Nanobody variants against a glutathione-specific gamma-glutamylcyclotransferase

The starting design is a 120-residue nanobody that sits mainly on loops of its target, a glutathione-specific gamma-glutamylcyclotransferase from a Rhodospirillaceae bacterium. All structures and effects on binding here are computed, not measured.

Target: MTPLSDKQLEDSLQKTLKENNDCKKVWVFAYGALMWAPCFKPEASSTGILKGWARKPCLWTLTARGSPEKPGIVFALDEAKGKVCNGLLLKISPSRLKTDLLSLWQREMYMGLYKPAWLPVTTEGKEIMAICFVVNRNHKLFIRDLSKISLIYAISDAQGEYGTCLEYYQKTLSSLNKLGLEDTDIQKLTAEVMKKSDI

Starting design: EVQLAESGGGLVEPGGSLRLSCAASGRDFNLILMGWGRQAPGKQRELVATIIFYGRTKYVDSVKGRFTISRDNAKNTVYLQMNSLKPEDTAVYYCNALVVYPGGDLEHSWGQGTQVTVSS

Backbone model:
């Protein structure tokens, strides 16, 4: 996958908007850094559950939470039968719809790491269709098979301009906890990374 | 496994310029990033300039505005144009490639190095 030009980003955004016949009420499902560092001011937010998908540590990063010398590992949303992903629905303001969505596309799509998908997210007992950025399994940086030991070492050693890779995991868990949500798999992994760091 | 062949080092006066080249070859790898590291006497090797496969570049602060990294995709070659050289730029310069193998394993590969000396 190659990065998208500004024209390609706009075309991708327009294609995605056309795939949903509904009105201009657009929600985005945040499951990682968008929960605590969104690139736009949401008009509203609500906790949500995405069934059949999981937050997985399955993308190498050479920036932000890693470096070329010590690459980090960040989350993506990957299909996982029988699992759920807890996260945060963020409503895009109708008055800033194109501006905020284009900023979001520039942040999430230009690297080709993710694919936009409309998926049903359960919130307050009902489903709403939201834009979810799911993993592009064909990307060069996608992690298909990494041992648990290698995963722990990568997370414990990496840092970038936004801080350590471990901090990224801790901030994600803190955001979930403040919302009354959990991710047991990421909790266990993060605890193992912290144990390695104390040694 | 990827093989890296460097050239272009030498002796230059302060304020001078040099251009380093590195060609990558091999099979069964995906090049994610190419770059240049340097190792001064008594110090650890550090990456100083990198270029990702789609062209975005990154530099350490000490070389920003003086060094320019570029890539010729047709030749699998990375270049480092070094201008306004200072004595503290004296080091062995190593070509670096970050590769991903099938399965997602990630590995740095390094060249043999080329000496750059900036001296009056």

Numbering runs sequentially along each chain, not by an antibody scheme. The binder's CDR1 rests on target P68, K140 and L141, and CDR2 on target P3 and M111, while CDR3 hydrogen-bonds to target W60, P68 and D145. Each candidate makes replacements in the template, the best binder so far.

Problem: Binder N30 and R56 graze target K140 and Y110, respectively. Binder L98 touches target L62, and H108 meets target P68 and E69. Suppose N30E+R56V+L98Y+H108Y were introduced. What would happen to binding?

Solution: It is predicted to weaken. No reliable pose emerges, so contacts cannot show which replacement is responsible.

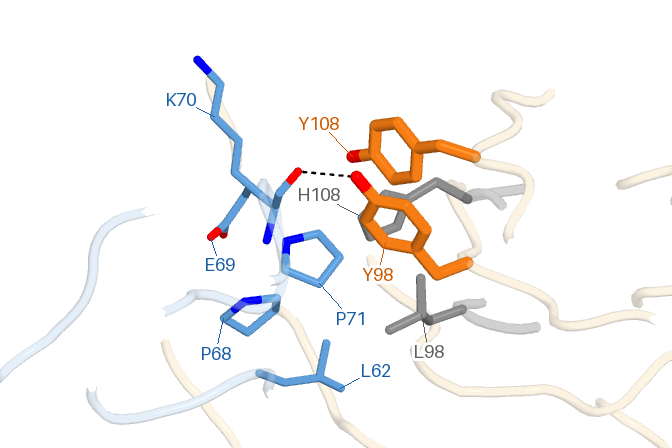
L98Y and H108Y near target L62, P68 and E69, with old side chains gray, new ones orange and target residues blue. Here and below, any dashes link polar atoms that lie close in one sampled model; the text goes by what most predictions agree on, which may be fewer bonds.

Problem: Binder L33 rests on target P68, while N30, F53 and R56 lightly touch the target around K140, M1 and Y110. May I ask whether N30S+L33P+F53L+R56K is bad news for binding?

Solution: Yes, the prediction is worse, and the binder's placement is uncertain. Proline might distort CDR1, but its effect is not isolated.

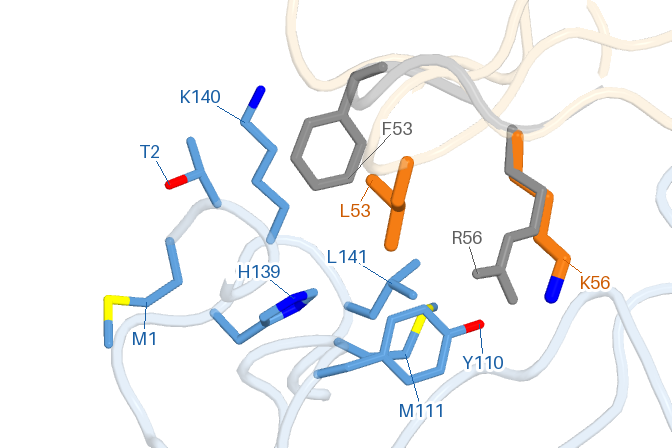
F53L and R56K, laid onto the template's pose, near target M1, Y110 and K140.

Problem: Binder N30 and F53 skim target K140, L33 meets target P68, and D105 brushes target D145 and L146. Is complex formation favoured or disfavoured by N30L+L33S+F53Y+D105P?

Solution: Disfavoured, as modelled. There is no dependable structure to explain why, and the starting design remains the template.

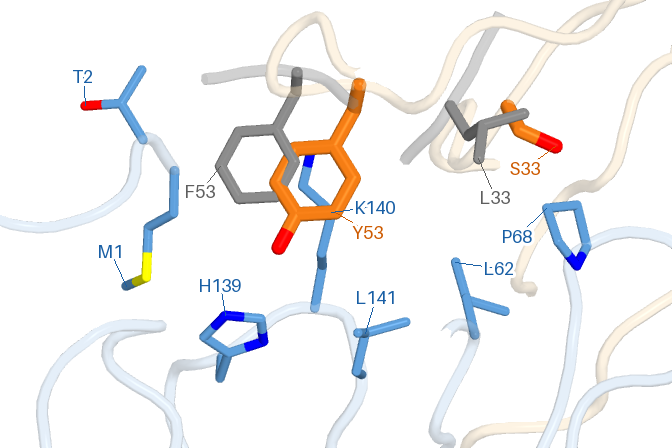
F53Y and L33S near target M1, P68 and K140.

Problem: Binder F53 only grazes target M1, H139 and K140. Is binding preserved with F53Y alone?

Solution: It is predicted to be preserved and improved, and this candidate becomes the template. Y53 lies against target M1 and K140 and hydrogen-bonds to the M1 backbone. The added hydroxyl probably helps seat a loosely placed ring.

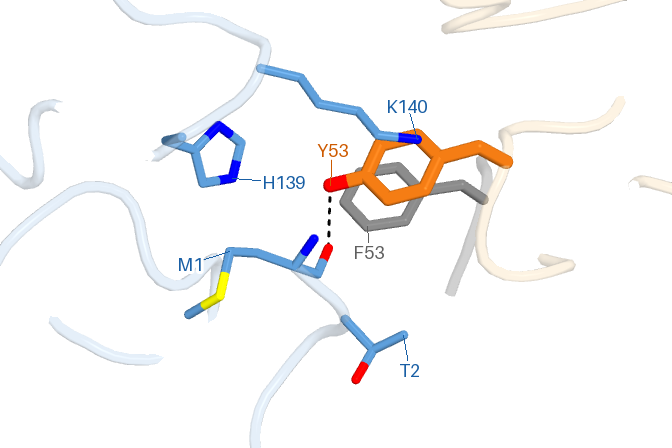
F53Y beside target M1, H139 and K140.

Problem: Binder L98 now touches target L62 and P71, while D105 skims target D145 and L146. If you don't mind my asking, does L98Y+D105S reduce the binder's hold?

Solution: Yes, the computed hold is greatly reduced, with no trustworthy pose. Tyrosine may be too bulky for leucine's nonpolar niche, though the two replacements are not separated.

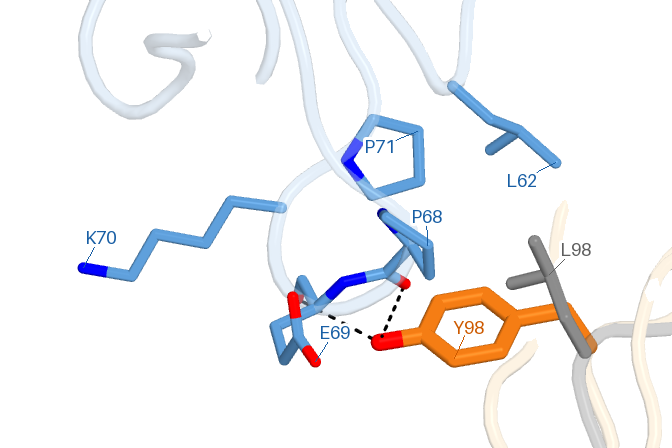
L98Y near target L62, P68 and P71.

Problem: Binder Y54 lies against target T2, P3 and M111. Suppose Y54F were introduced. How would binding respond?

Solution: It is expected to weaken. F54 keeps target P3 and M111 but loses T2. Only a hydroxyl is removed, suggesting that this position prefers some polarity.

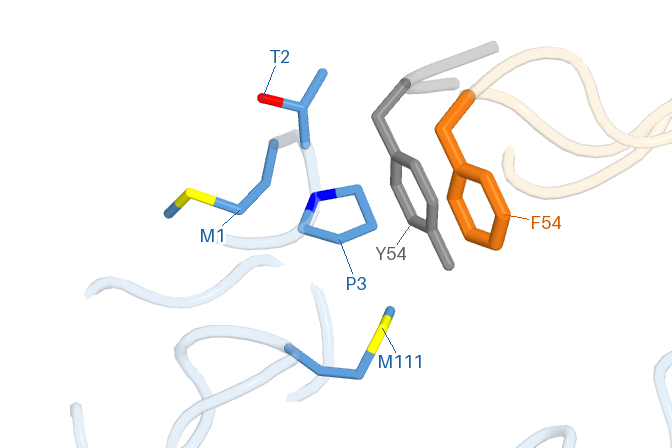
Y54F beside target T2, P3 and M111.

Problem: Binder G103 makes backbone-to-backbone hydrogen bonds with target R144 and D145, and L106 rests on target W60 and P71. Is G103Q+L106F bad news for binding?

Solution: Yes, predicted binding is far worse, and the binder cannot be placed reliably. Phenylalanine may crowd the target's rings, although glutamine could also contribute.

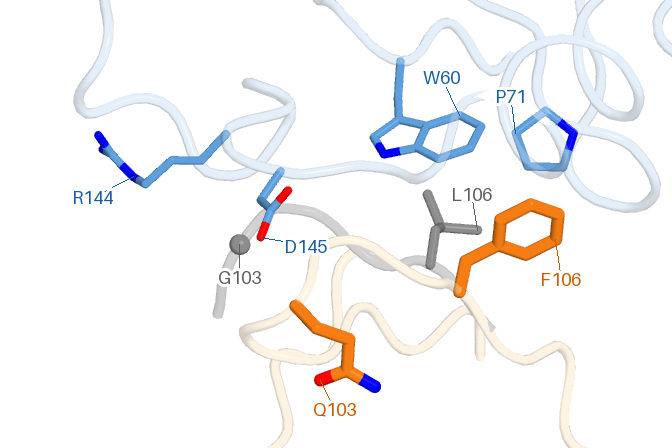
L106F and G103Q near target W60, P71, R144 and D145.

Problem: Binder L33 presses against target P68. Does L33A favour or disfavour complex formation?

Solution: Formation is predicted to be favoured, and A33 joins Y53 in the template. Alanine hardly reaches target P68, but binder I32 gains target L62, and binder I52 gains target L62 and P68. Binder L98 gives up target L62. Trimming the side chain plausibly lets its hydrophobic neighbours settle closer.

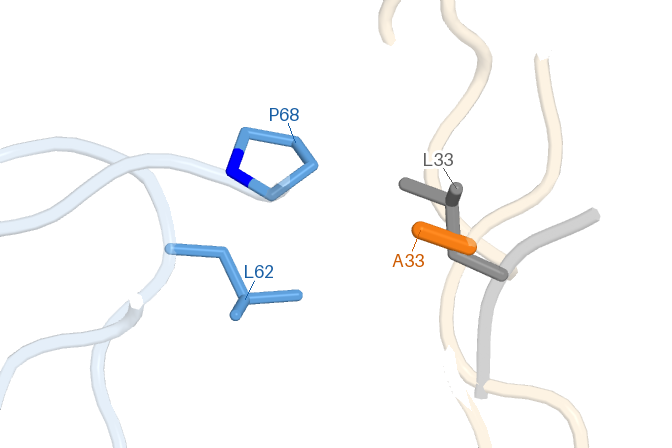
L33A beside target L62 and P68.

Problem: Binder Y54 touches target P3 and M111, and G103 bonds to the backbone of target R144 and D145. Is binding preserved in the Y54E+G103R variant?

Solution: Yes, modelled binding is essentially preserved, and the template stays. E54 keeps only target M111, while R103 retains the backbone bonds, which apparently do not require glycine. Gains elsewhere, including binder Y53 on target L62 and M111, may offset losses such as the packing of binder H108 against target E69.

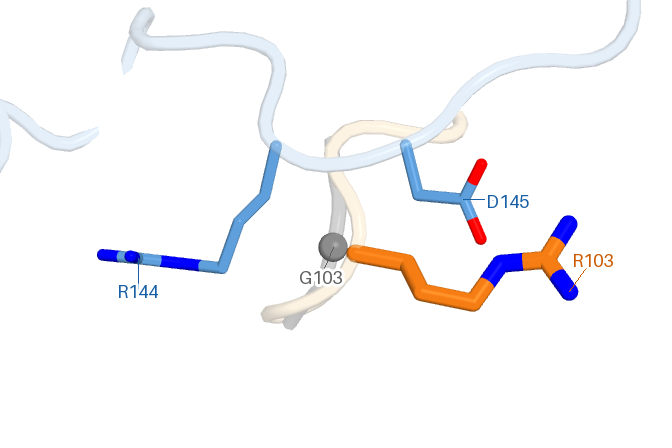
G103R beside target R144 and D145.

Problem: Binder A33 grazes target P68, V100 touches target K140, the G104 backbone bonds to target W60, and L106 meets target W60 and P71. Might I ask whether A33Q+V100I+G104T+L106F loosens the hold?

Solution: Yes, the predicted hold falls sharply, leaving no credible pose. Every replacement adds bulk, so crowding is plausible, but none can be singled out.

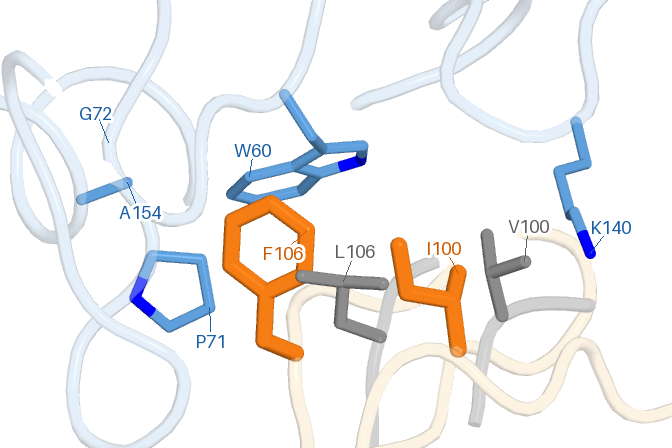
L106F and V100I, laid onto the template's pose, near target W60, P71 and K140.

Problem: Binder L31 brushes target K140, and Y54 rests on target P3 and M111. Suppose L31V+Y54S were introduced. What would binding do?

Solution: It is expected to improve, and both replacements enter the template. V31 skims target M1 and K140, and S54 keeps only target M111. Binder Y53 gains target L62 and M111, while binder L98 loses target P71. A small polar serine may make room for the neighbouring ring, though valine could share the credit.

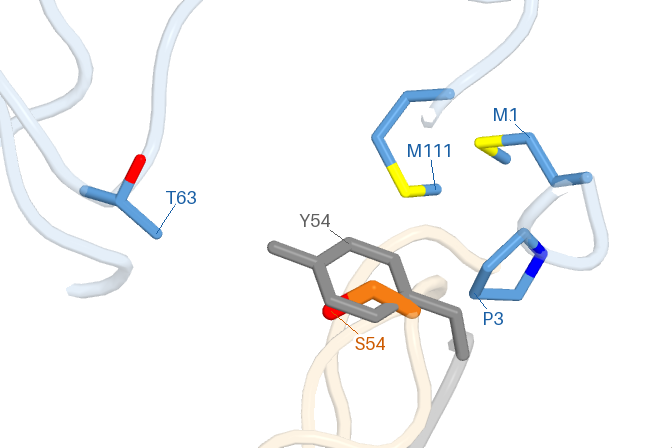
Y54S near target P3, T63 and M111.

Problem: Binder L98 now nestles against target L62 and P68. Would L98W be bad news for binding?

Solution: Yes, computed binding is much weaker, with no convincing placement. This lone replacement suggests that the site lacks room for a large ring, consistent with both candidates containing L98Y.

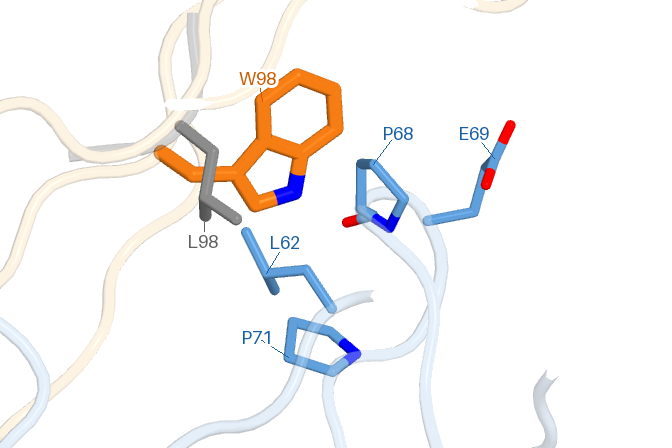
L98W near target L62, P68 and P71.

Problem: Binder N30 touches target K140, S54 meets target M111, D105 skims target D145 and L146, and L106 lies on target W60 and P71. Is complex formation favoured or disfavoured by N30D+S54Y+D105S+L106V?

Solution: Favoured in the prediction, and all four are carried forward. D30 forms a salt bridge with target K140, Y54 regains target P3, S105 stays peripheral, and V106 keeps only target W60. Binder T50 gains target P68, while binder Y53 loses target L62 and M111. Pairing a negative aspartate with a positive lysine probably helps, but its share is unknown.

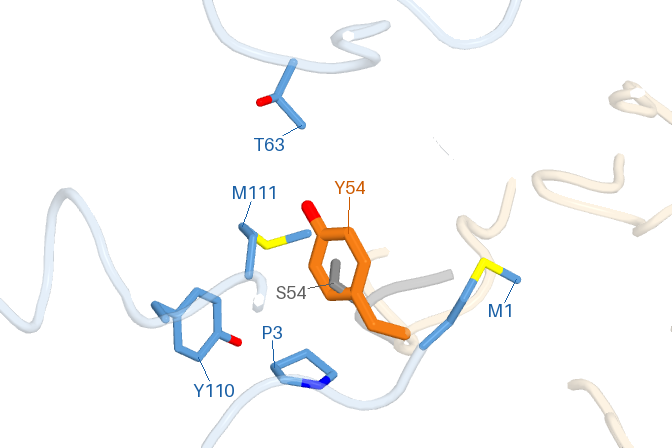
S54Y near target P3, Y110 and M111.

Problem: Binder S105 grazes target D145 and L146, and V106 touches target W60. Does the S105K+V106L variant preserve binding?

Solution: Yes, predicted binding is about the same, so the template is unchanged. K105 finds no lasting contact, and L106 reaches target W60 and P71. Binder A33 takes over from binder T50 against target P68. Either aliphatic side chain seems adequate at position 106.

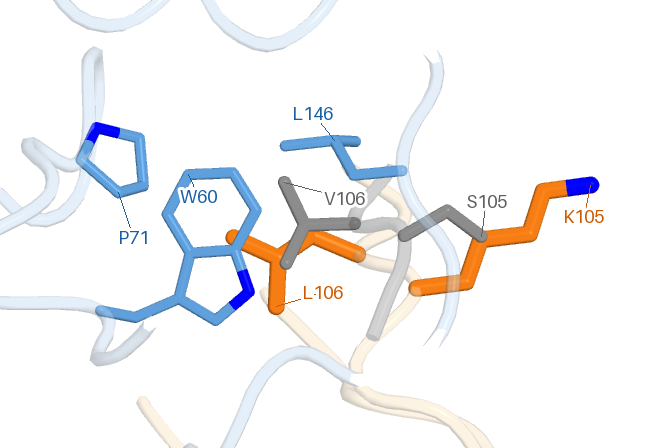
V106L and S105K near target W60, P71 and L146.

Problem: Binder Y53 now lies against target M1 and L141. Forgive my asking, but does Y53L reduce the binder's hold?

Solution: Yes, the modelled hold is reduced, and tyrosine stays. L53 keeps target M1 but loses L141, probably because leucine cannot span the surface that the ring covers.

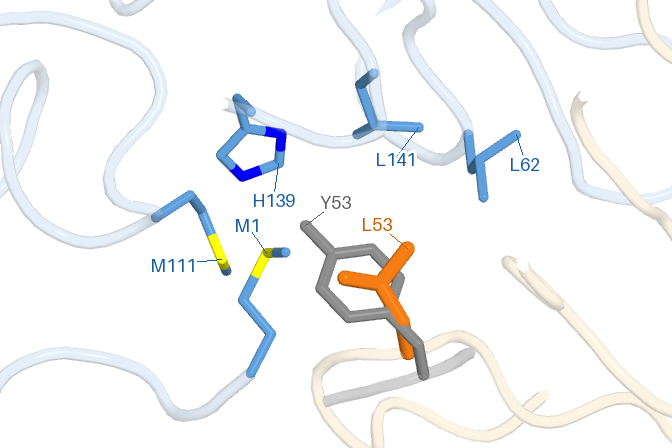
Y53L near target M1, H139 and L141.

The best design overall is the starting nanobody with N30D+L31V+L33A+F53Y+D105S+L106V. It ranks far above the start in predicted binding, and its interface is modelled with confidence.

Final design: EVQLAESGGGLVEPGGSLRLSCAASGRDFDVIAMGWGRQAPGKQRELVATIIYYGRTKYVDSVKGRFTISRDNAKNTVYLQMNSLKPEDTAVYYCNALVVYPGGSVEHSWGQGTQVTVSS

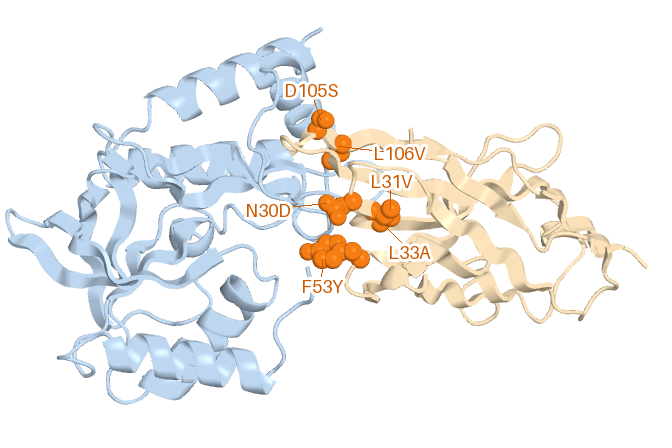
The final complex, with the target pale blue, the binder pale orange and side chains that differ from the start as orange spheres.

What does this target want from a binder? The predictions favour compact, mostly aliphatic packing around target L62 and P68, supplied by binder I32, T50, I52 and L98, with a small alanine at binder 33. They favour tyrosine at binder 53, against target M1 and L141. Binder 54, beside target M111, seems to suit side chains with a polar group, and aspartate at binder 30 complements target K140, although its benefit is not isolated.

Binder G103 and G104 anchor CDR3 through backbone hydrogen bonds to target R144, D145 and W60, and valine or leucine at binder 106 covers that tryptophan. Binder H108 bonds to the backbone of target P68 and E69, binder L47 rests on target E69, and binder R56 touches target T63 and forms a salt bridge with target E161.

The predictions argue most clearly against a large aromatic at binder 98, and also against leucine at 53 and phenylalanine at 54. Phenylalanine at binder 106 is suspect too, though it appears only alongside other replacements.